User: How does this minibinder sit on its target, a bacterial ATP-binding cassette domain-containing protein?

Target: MSAVLEARGLTRRIGERILFQGLGLTLRAGTSCCVQGASGTGKTQLLRLLAGLDPADEGTITLHGRPPEAWGMPTWRARVAYVPQGAPIVSATPAAWRARLETLRTHPPDGPDPCEVAARLSLPQAAWEQPWASLSGGERQRLHLALALSTAPEVLLLDEPTAALDPALVGAVEALLAGRTALWVTHDPAQIERLGADVISMGSR

Starting design: MSTEKLESIHSIAVDELDNVRAGKPSQTKEAVRDIIKYLETVDDDDDDSSVDFLKWVTLRILDTVVELLEQ

Predicted structure:
């Protein structure tokens, strides 16, 4: 079995503008796939749709051949984790969000320790106790990734996850995610090549 | 959606989870499902996804609240 996440015939409209129509993709276990396209072609909207944050106007998505309705959305959102570009500027701390997530039924007791993940990305322990608003963009991005991984997702949806990071940290993130099932939005051709990823073009006609 | 509005909904979600777990008065299952539907259907800025992680966390919490109210 190679296919984990599949999408068929996906259509997303904002008002009268069609962002994408009839879009298909297949994400295979243990592989990376990259999405490319100009600004405004719906890359972020695709990730939101796959993560269960927004509905599709048309089409279907499946995880191991079953749609979100068959899994139930609590399970879908836990298994298909979304790491958006950037982070909210809010007064809560990453530790507070970690604590809430760890209490949920869908949070695995034996998932990756988010503190160990963050340490592999050169993030000091004290950052967990700082308000999100006081952290740098790169610190926020690394904490997002650590929190998402702690839920032991089967699929990662990554929206420019290294854009705010220095080159050494880019390599560390890529190493951390090696062998995982991931969909990347990135415009960096060198990164796509390093990931060995198939490319999905979202695009203009 | 503004960060402030999503933070308010997030605070409500956290309070509901705590209330349901403590056996205190809580929203109905239908009311919580309406909040989930609102979050799933509100139009977000295509070029600004900064609030999406808070939205994901909030939905994860609300999903759990609905599960507990169904028990």
């Amino acid at each position: 079995m190679s296919a984990v996440l599949e999408a068929r015939g996906l259509t997303r409209r904002i008002g009268e503008r069609i962002l994408f129509q009839g879009l298909g993709l297949t994400l295979r276990a243990g592989t990376s796939c990259c999405v490319q396209g100009a600004s405004g072609t719906g890359k972020t909207q695709l990730l939101r749709l796959l993560a269960g944050l927004d509905p599709a106007d048309e089409g279907t998505i499946t995880l191991h051949g079953r749609p979100p309705e068959a899994w139930g959305m609590p399970t879908w959102r836990a298994r298909v984790a979304y790491v958006p570009q950037g982070a909210p500027i809010v007064s809560a701390t990453p530790a507070a969000w970690r604590a809430r997530l760890e209490t949920l039924r869908t949070h695995p007791p034996d998932g990756p320790d988010p503190c160990e993940v963050a340490a592999r990305l050169s993030l000091p322990q004290a950052a967990w106790e700082q308000p999100w608003a006081s952290l740098s963009g790169g610190e926020r991005q690394r904490l997002h990734l650590a929190l998402a991984l702690s839920t032991a997702p089967e699929v990662l949806l990554l929206d420019e996850p290294t854009a705010a990071l220095d080159p050494a940290l880019v390599g560390a993130v890529e190493a951390l995610l090696a062998g995982r099932t991931a969909l990347w939005v990135t415009h960096d051709p060198a990164q796509i090549e390093r990931l060995g990823a198939d490319v999905i073009s979202m695009g203009s006609r | 959606m503004s960060t402030e509005k999503l933070e308010s909904i997030h605070s409500i979600a956290v309070d509901e989870l705590d209330n349901v777990r403590a056996g205190k008065p809580s929203q109905t299952k239908e009311a919580v499902r309406d909040i989930i539907k609102y979050l799933e259907t509100v139009d977000d800025d295509d070029d600004d996804s900064s609030v999406d992680f808070l939205k994901w966390v909030t939905l994860r919490i609300l999903d759990t609240v609905v599960e507990l109210l169904e028990q």

Model: Binder helix 3 makes most of the contacts. Its Phe53, Trp56 and Arg60 lie along target Trp97, Leu101 and Leu104, while its Asp52 and Asp63 pair with target Arg48 and Arg77. Helix 1 and an acidic loop add further contacts. All structures here are modeled, so every binding effect is a prediction, not a measurement.

User: Each step builds on the template, the best design so far. What about Val14 to Ala with Trp56 to Phe?

Model: The predicted effect is negative. Ala14 hardly reaches target Arg100, and Phe56 lacks tryptophan's ring NH, losing a hydrogen bond to the backbone of target Arg77. Either loss could matter.

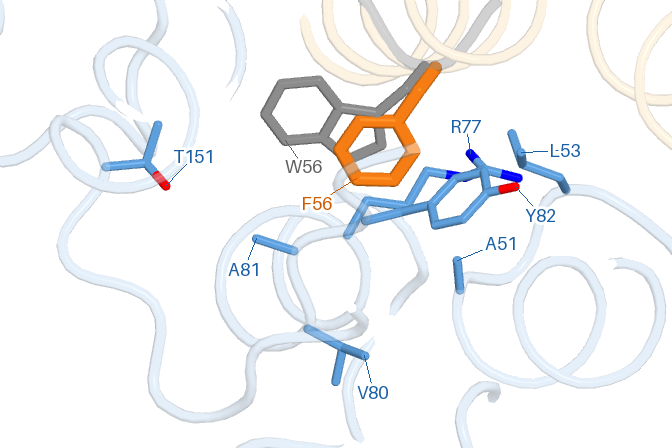
Trp56 to Phe, old side chain gray and new orange, with target residues including Leu53 and Arg77 in blue. Only one of the repeated predictions is pictured each time, with dashes for its possible hydrogen bonds; only those that persist from model to model count as bonds in the text.

User: Asp44 to Glu and Arg60 to Glu?

Model: The predicted effect is strongly negative. Glu60 keeps a hydrogen bond to target Thr106 but loses arginine's packing against target Arg77, Ala78, Leu101 and Leu104, plausibly the main cost. Glu44 only grazes target Arg48.

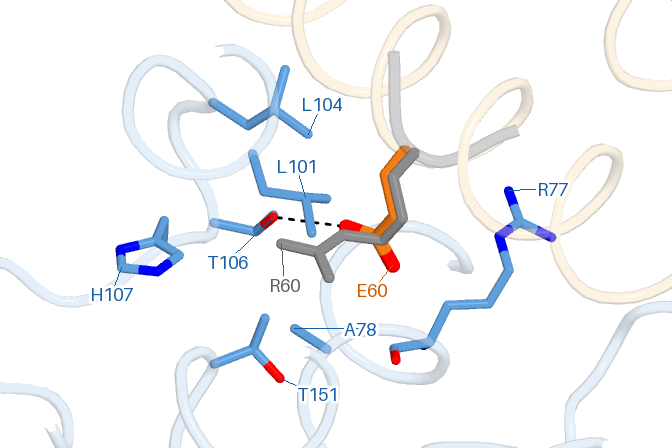
Arg60 to Glu, with target Arg77, Leu101, Leu104 and Thr106.

User: Thr3 to Ala with Arg60 to His?

Model: This step has a large negative predicted effect. No reliable pose emerges, so new contacts cannot explain it. Thr3 was peripheral, which casts suspicion on losing Arg60.

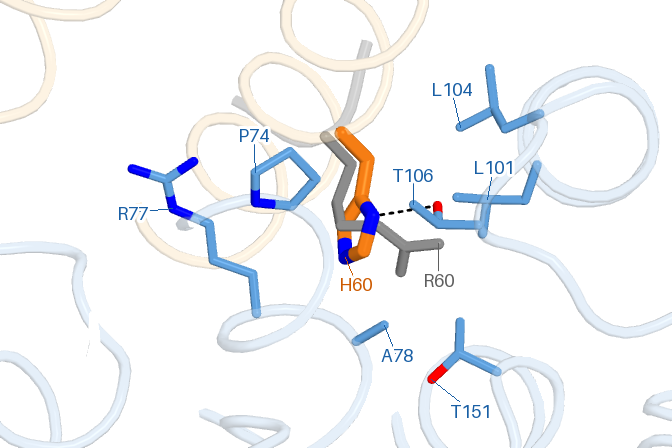
Arg60 to His, with target Pro74, Arg77 and Leu104.

User: Val14 to Glu and Phe53 to Leu?

Model: The predicted effect is positive, and both enter the template. Glu14 adds a salt bridge to target Arg100. Binder Leu53 stays against target Trp97 and His144, trading Pro84 and Leu147 for Trp132. Charge pairing or a better hydrophobic fit could be responsible.

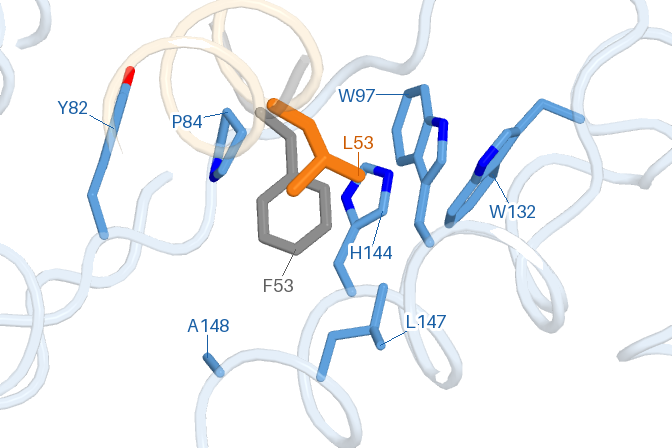
Phe53 to Leu, with target Trp97, Trp132 and His144.

User: What about Glu40 to Asp and Leu54 to Trp?

Model: Their predicted effect is strongly negative. Asp40 still pairs with target Arg77, and Trp54 keeps target Trp97 while reaching Val90, which binder Glu7 loses. The bulky ring may disturb its neighbors, but the contacts do not clearly explain so large a drop.

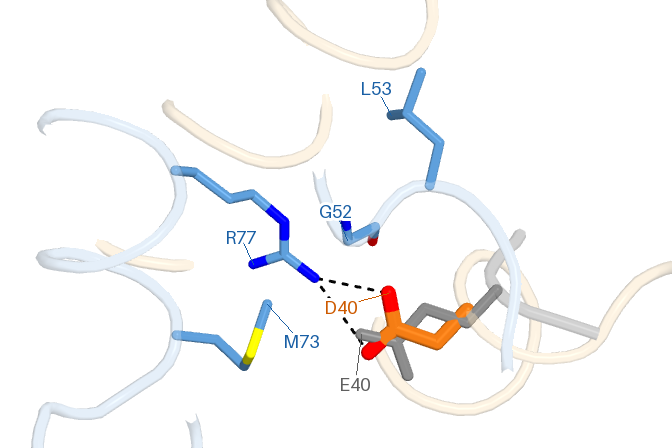
Glu40 to Asp, with target Met73 and Arg77.

User: Asp44 to Lys with Thr64 to Asp?

Model: Here the predicted effect is positive, and both carry forward. Lys44 removes a likely repulsion from target Asp54, and its backbone hydrogen-bonds to target Arg12 despite their like charges. Binder Asp45 now pairs with that arginine. Asp64 stays on target Leu104 and adds a hydrogen bond to the backbone of Arg105. Either site could help.

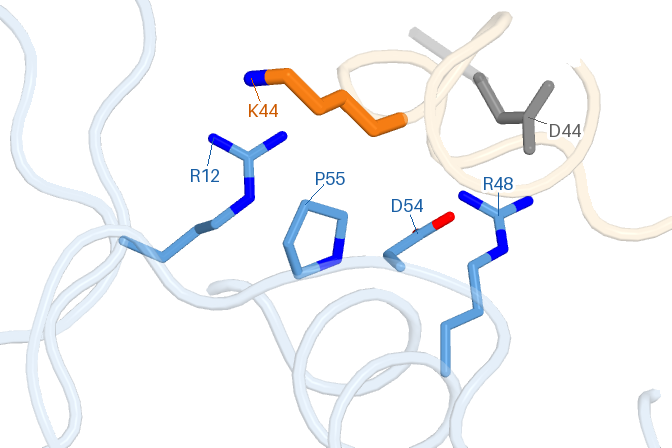
Asp44 to Lys, with target Arg12, Arg48 and Asp54.

User: Leu39 to Gly, Leu53 to Trp and Lys55 to Leu?

Model: Together they have a negative predicted effect. Trp53 returns to the contacts phenylalanine made, losing target Trp132, while Leu55 settles against the target's own Leu53. Position 39 remains marginal to the interface, though glycine may destabilize its helix.

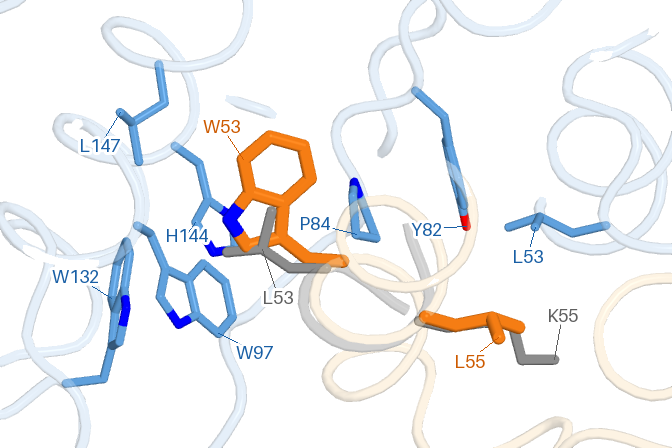
Binder Leu53 to Trp and Lys55 to Leu, with target Leu53, Trp97 and His144.

User: Glu14 to Ala, Asp47 to Asn and Glu67 to Met?

Model: The predicted effect is roughly neutral, so the template stays. Salt bridges to target Arg100 and Arg105 disappear, while Asn47 hydrogen-bonds to target Gln45 and Met67 rests on target Pro74 and Thr106. Gains may offset losses.

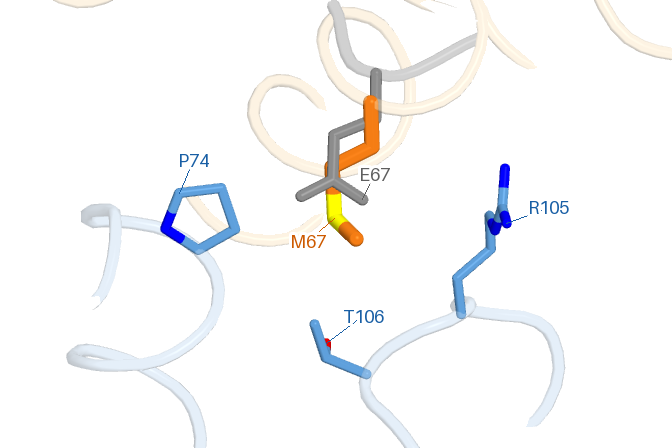
Glu67 to Met, with target Pro74, Arg105 and Thr106.

User: How about Asp18 to Ser, Leu53 to Asp and Glu67 to Leu?

Model: The predicted effect is negative. Ser18 gives up a salt bridge to target Arg100, and Leu67 replaces one to target Arg105 with packing. Asp53 leaves target Trp97, Trp132 and His144 for Pro84 and the backbone of Gly86. A carboxylate probably suits that aromatic patch poorly.

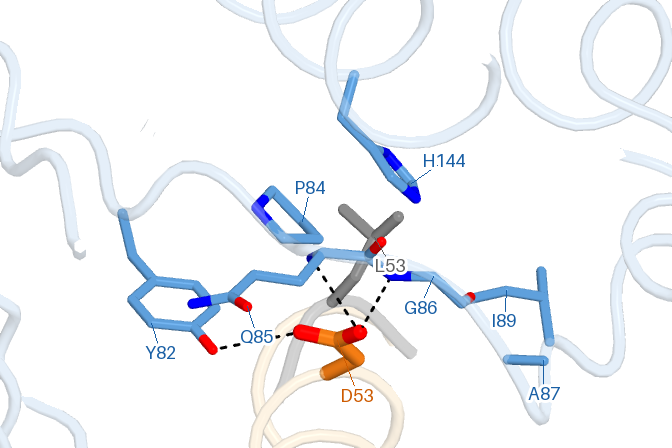
Leu53 to Asp, with target Pro84, Gly86 and His144.

User: Glu14 to Ala with Lys44 to Asp?

Model: This pair's predicted effect is negative. Ala14 loses the bridge to target Arg100, and Asp44 again puts a negative charge beside target Asp54. Since Ala14 appeared in a neutral step, Asp44 is the likelier cause.

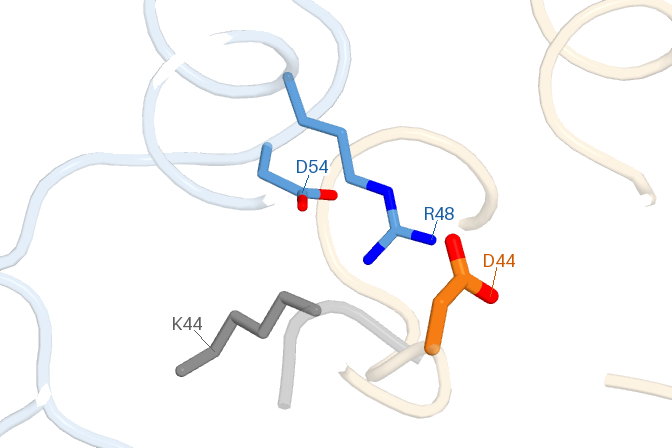
Lys44 to Asp, the old binder overlaid on the new pose, with target Arg48 and Asp54.

User: Glu40 to Ser, Asp46 to Gln and Asp48 to Gly?

Model: A negative effect is predicted. Ser40 forfeits the salt bridge to target Arg77. Gln46 keeps its backbone hydrogen bond to target Arg48, but Gly48 loses its own. Removing three acids may weaken the match to this arginine-rich surface.

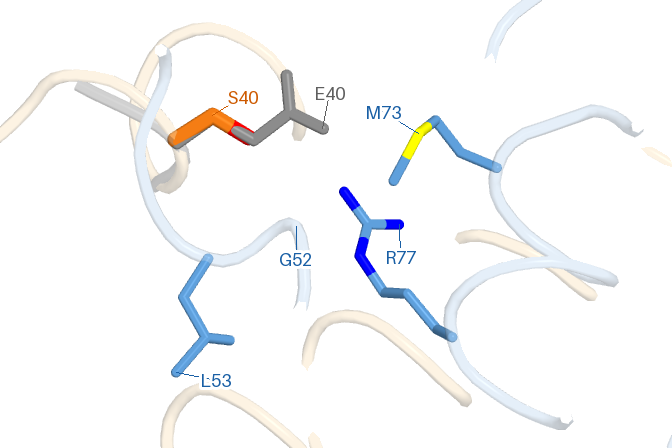
Glu40 to Ser, with target Leu53 and Arg77.

User: Asp52 to Asn and Glu67 to Asp?

Model: The predicted effect comes out negative. Asn52 hydrogen-bonds to target Arg48 and Tyr82 but, being uncharged, loses the salt bridge to Arg48. Asp67 still touches target Arg105 but no longer pairs with its charge. A neutral step also lost that pairing, which points toward position 52.

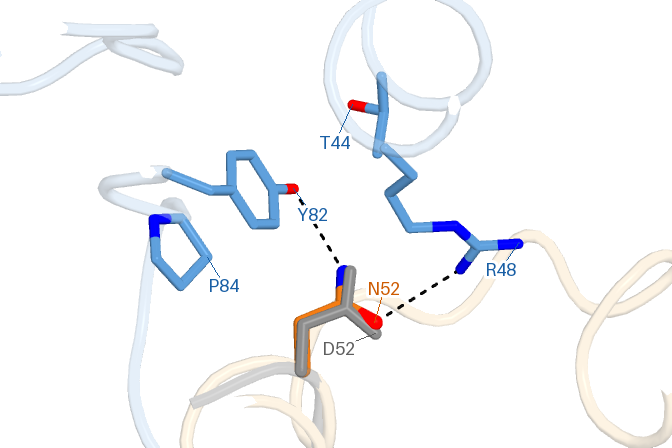
Asp52 to Asn, with target Arg48, Tyr82 and Pro84.

User: Glu7 to Tyr, Asp46 to Asn and Asp47 to Glu?

Model: The predicted effect is negligible, leaving the template unchanged. Position 7 shifts from target Val90 to Ala92, and Asn46 keeps the backbone bond to target Arg48. Glu47 gains a salt bridge to target Arg17 as binder Asp45 loses one to target Arg12, perhaps an even trade.

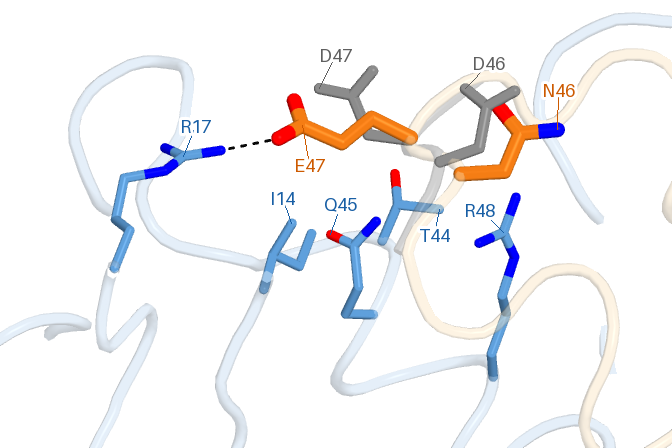
Asp47 to Glu and Asp46 to Asn, with target Ile14, Arg17 and Arg48.

User: Asp46 to Ser, Glu67 to Leu and Leu68 to Ile?

Model: The predicted effect is positive, and all three join the template. The backbone at 46 now hydrogen-bonds to target Gln45 as well as Arg48. Leu67 swaps a salt bridge for packing against target Arg105, which Ile68 also reaches, where leucine had no stable contact. Arginine's long carbon chain can suit nonpolar partners, though no substitution here is isolated.

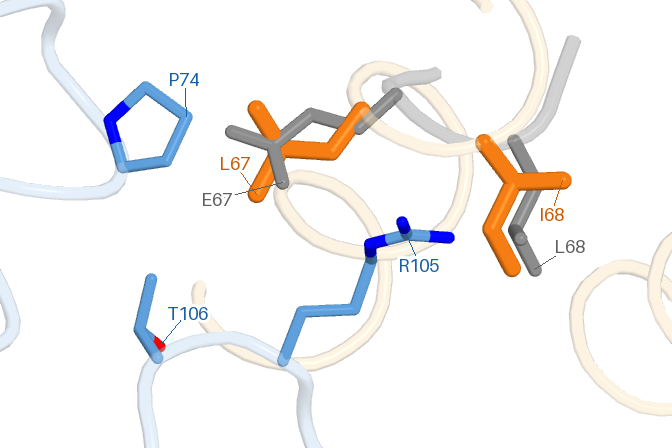
Glu67 to Leu and Leu68 to Ile, with target Pro74 and Arg105.

User: Glu7 to Asp with Glu14 to Arg?

Model: The predicted effect is about neutral, so neither is kept. The shorter Asp7 scarcely reaches target Val90, and Arg14 replaces the bridge to target Arg100 with a like charge. Neither original contact appears essential.

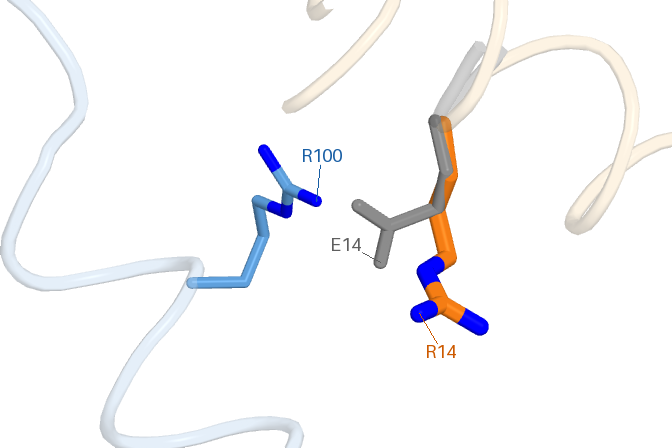
Glu14 to Arg, with target Arg100.

User: Glu14 to Trp and Asp52 to Ser?

Model: For these, the predicted effect is negative. Trp14 lies against target Arg100 and Leu104, and binder positions 14 and 18 both lose their salt bridges. Ser52 hydrogen-bonds to target Arg48 but loses the charge pairing and its contact with target Pro84, again suggesting that Asp52 matters.

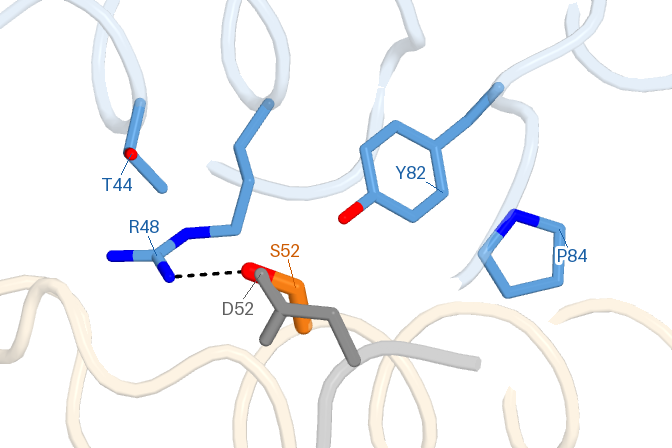
Asp52 to Ser, with target Arg48, Tyr82 and Pro84.

User: Which design is best overall?

Model: It carries Val14 to Glu, Asp44 to Lys, Asp46 to Ser, Phe53 to Leu, Thr64 to Asp, Glu67 to Leu and Leu68 to Ile. Against the start, the predicted effect is strongly positive, and the interface is modeled with confidence.

Final design: MSTEKLESIHSIAEDELDNVRAGKPSQTKEAVRDIIKYLETVDKDSDDSSVDLLKWVTLRILDDVVLILEQ

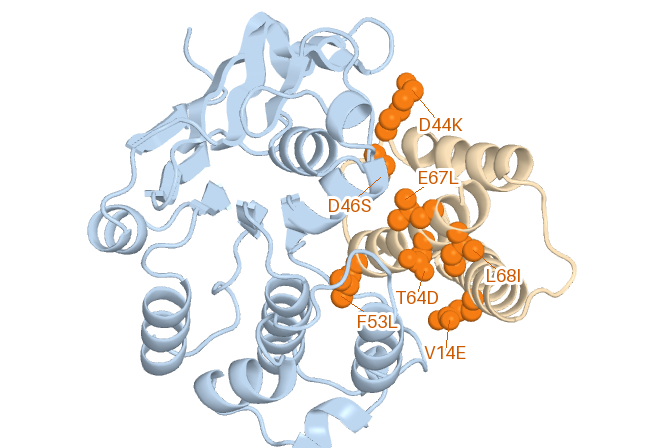
The final complex, target pale blue and binder pale orange, with substituted side chains as orange spheres.

User: What does this target want from a binder?

Model: The predictions favor an interface carried by binder helix 3, though grouped substitutions make each preference an inference. That means Asp52 pairing with target Arg48, a medium-sized nonpolar Leu53 against target Trp97 and Trp132, Trp56 on target Leu101, and a long Arg60 spanning target Arg77 and Leu104. Binder Asp64 and the nonpolar Leu67 and Ile68 gather around target Arg105. Elsewhere, they favor Glu40 opposite target Arg77 and Lys44 in an otherwise acidic loop, while position 14 is more tolerant.

They disfavor replacing Arg60, neutralizing Asp52, shortening Glu40, placing an acid at 44 or 53, or putting tryptophan at 53 or 54.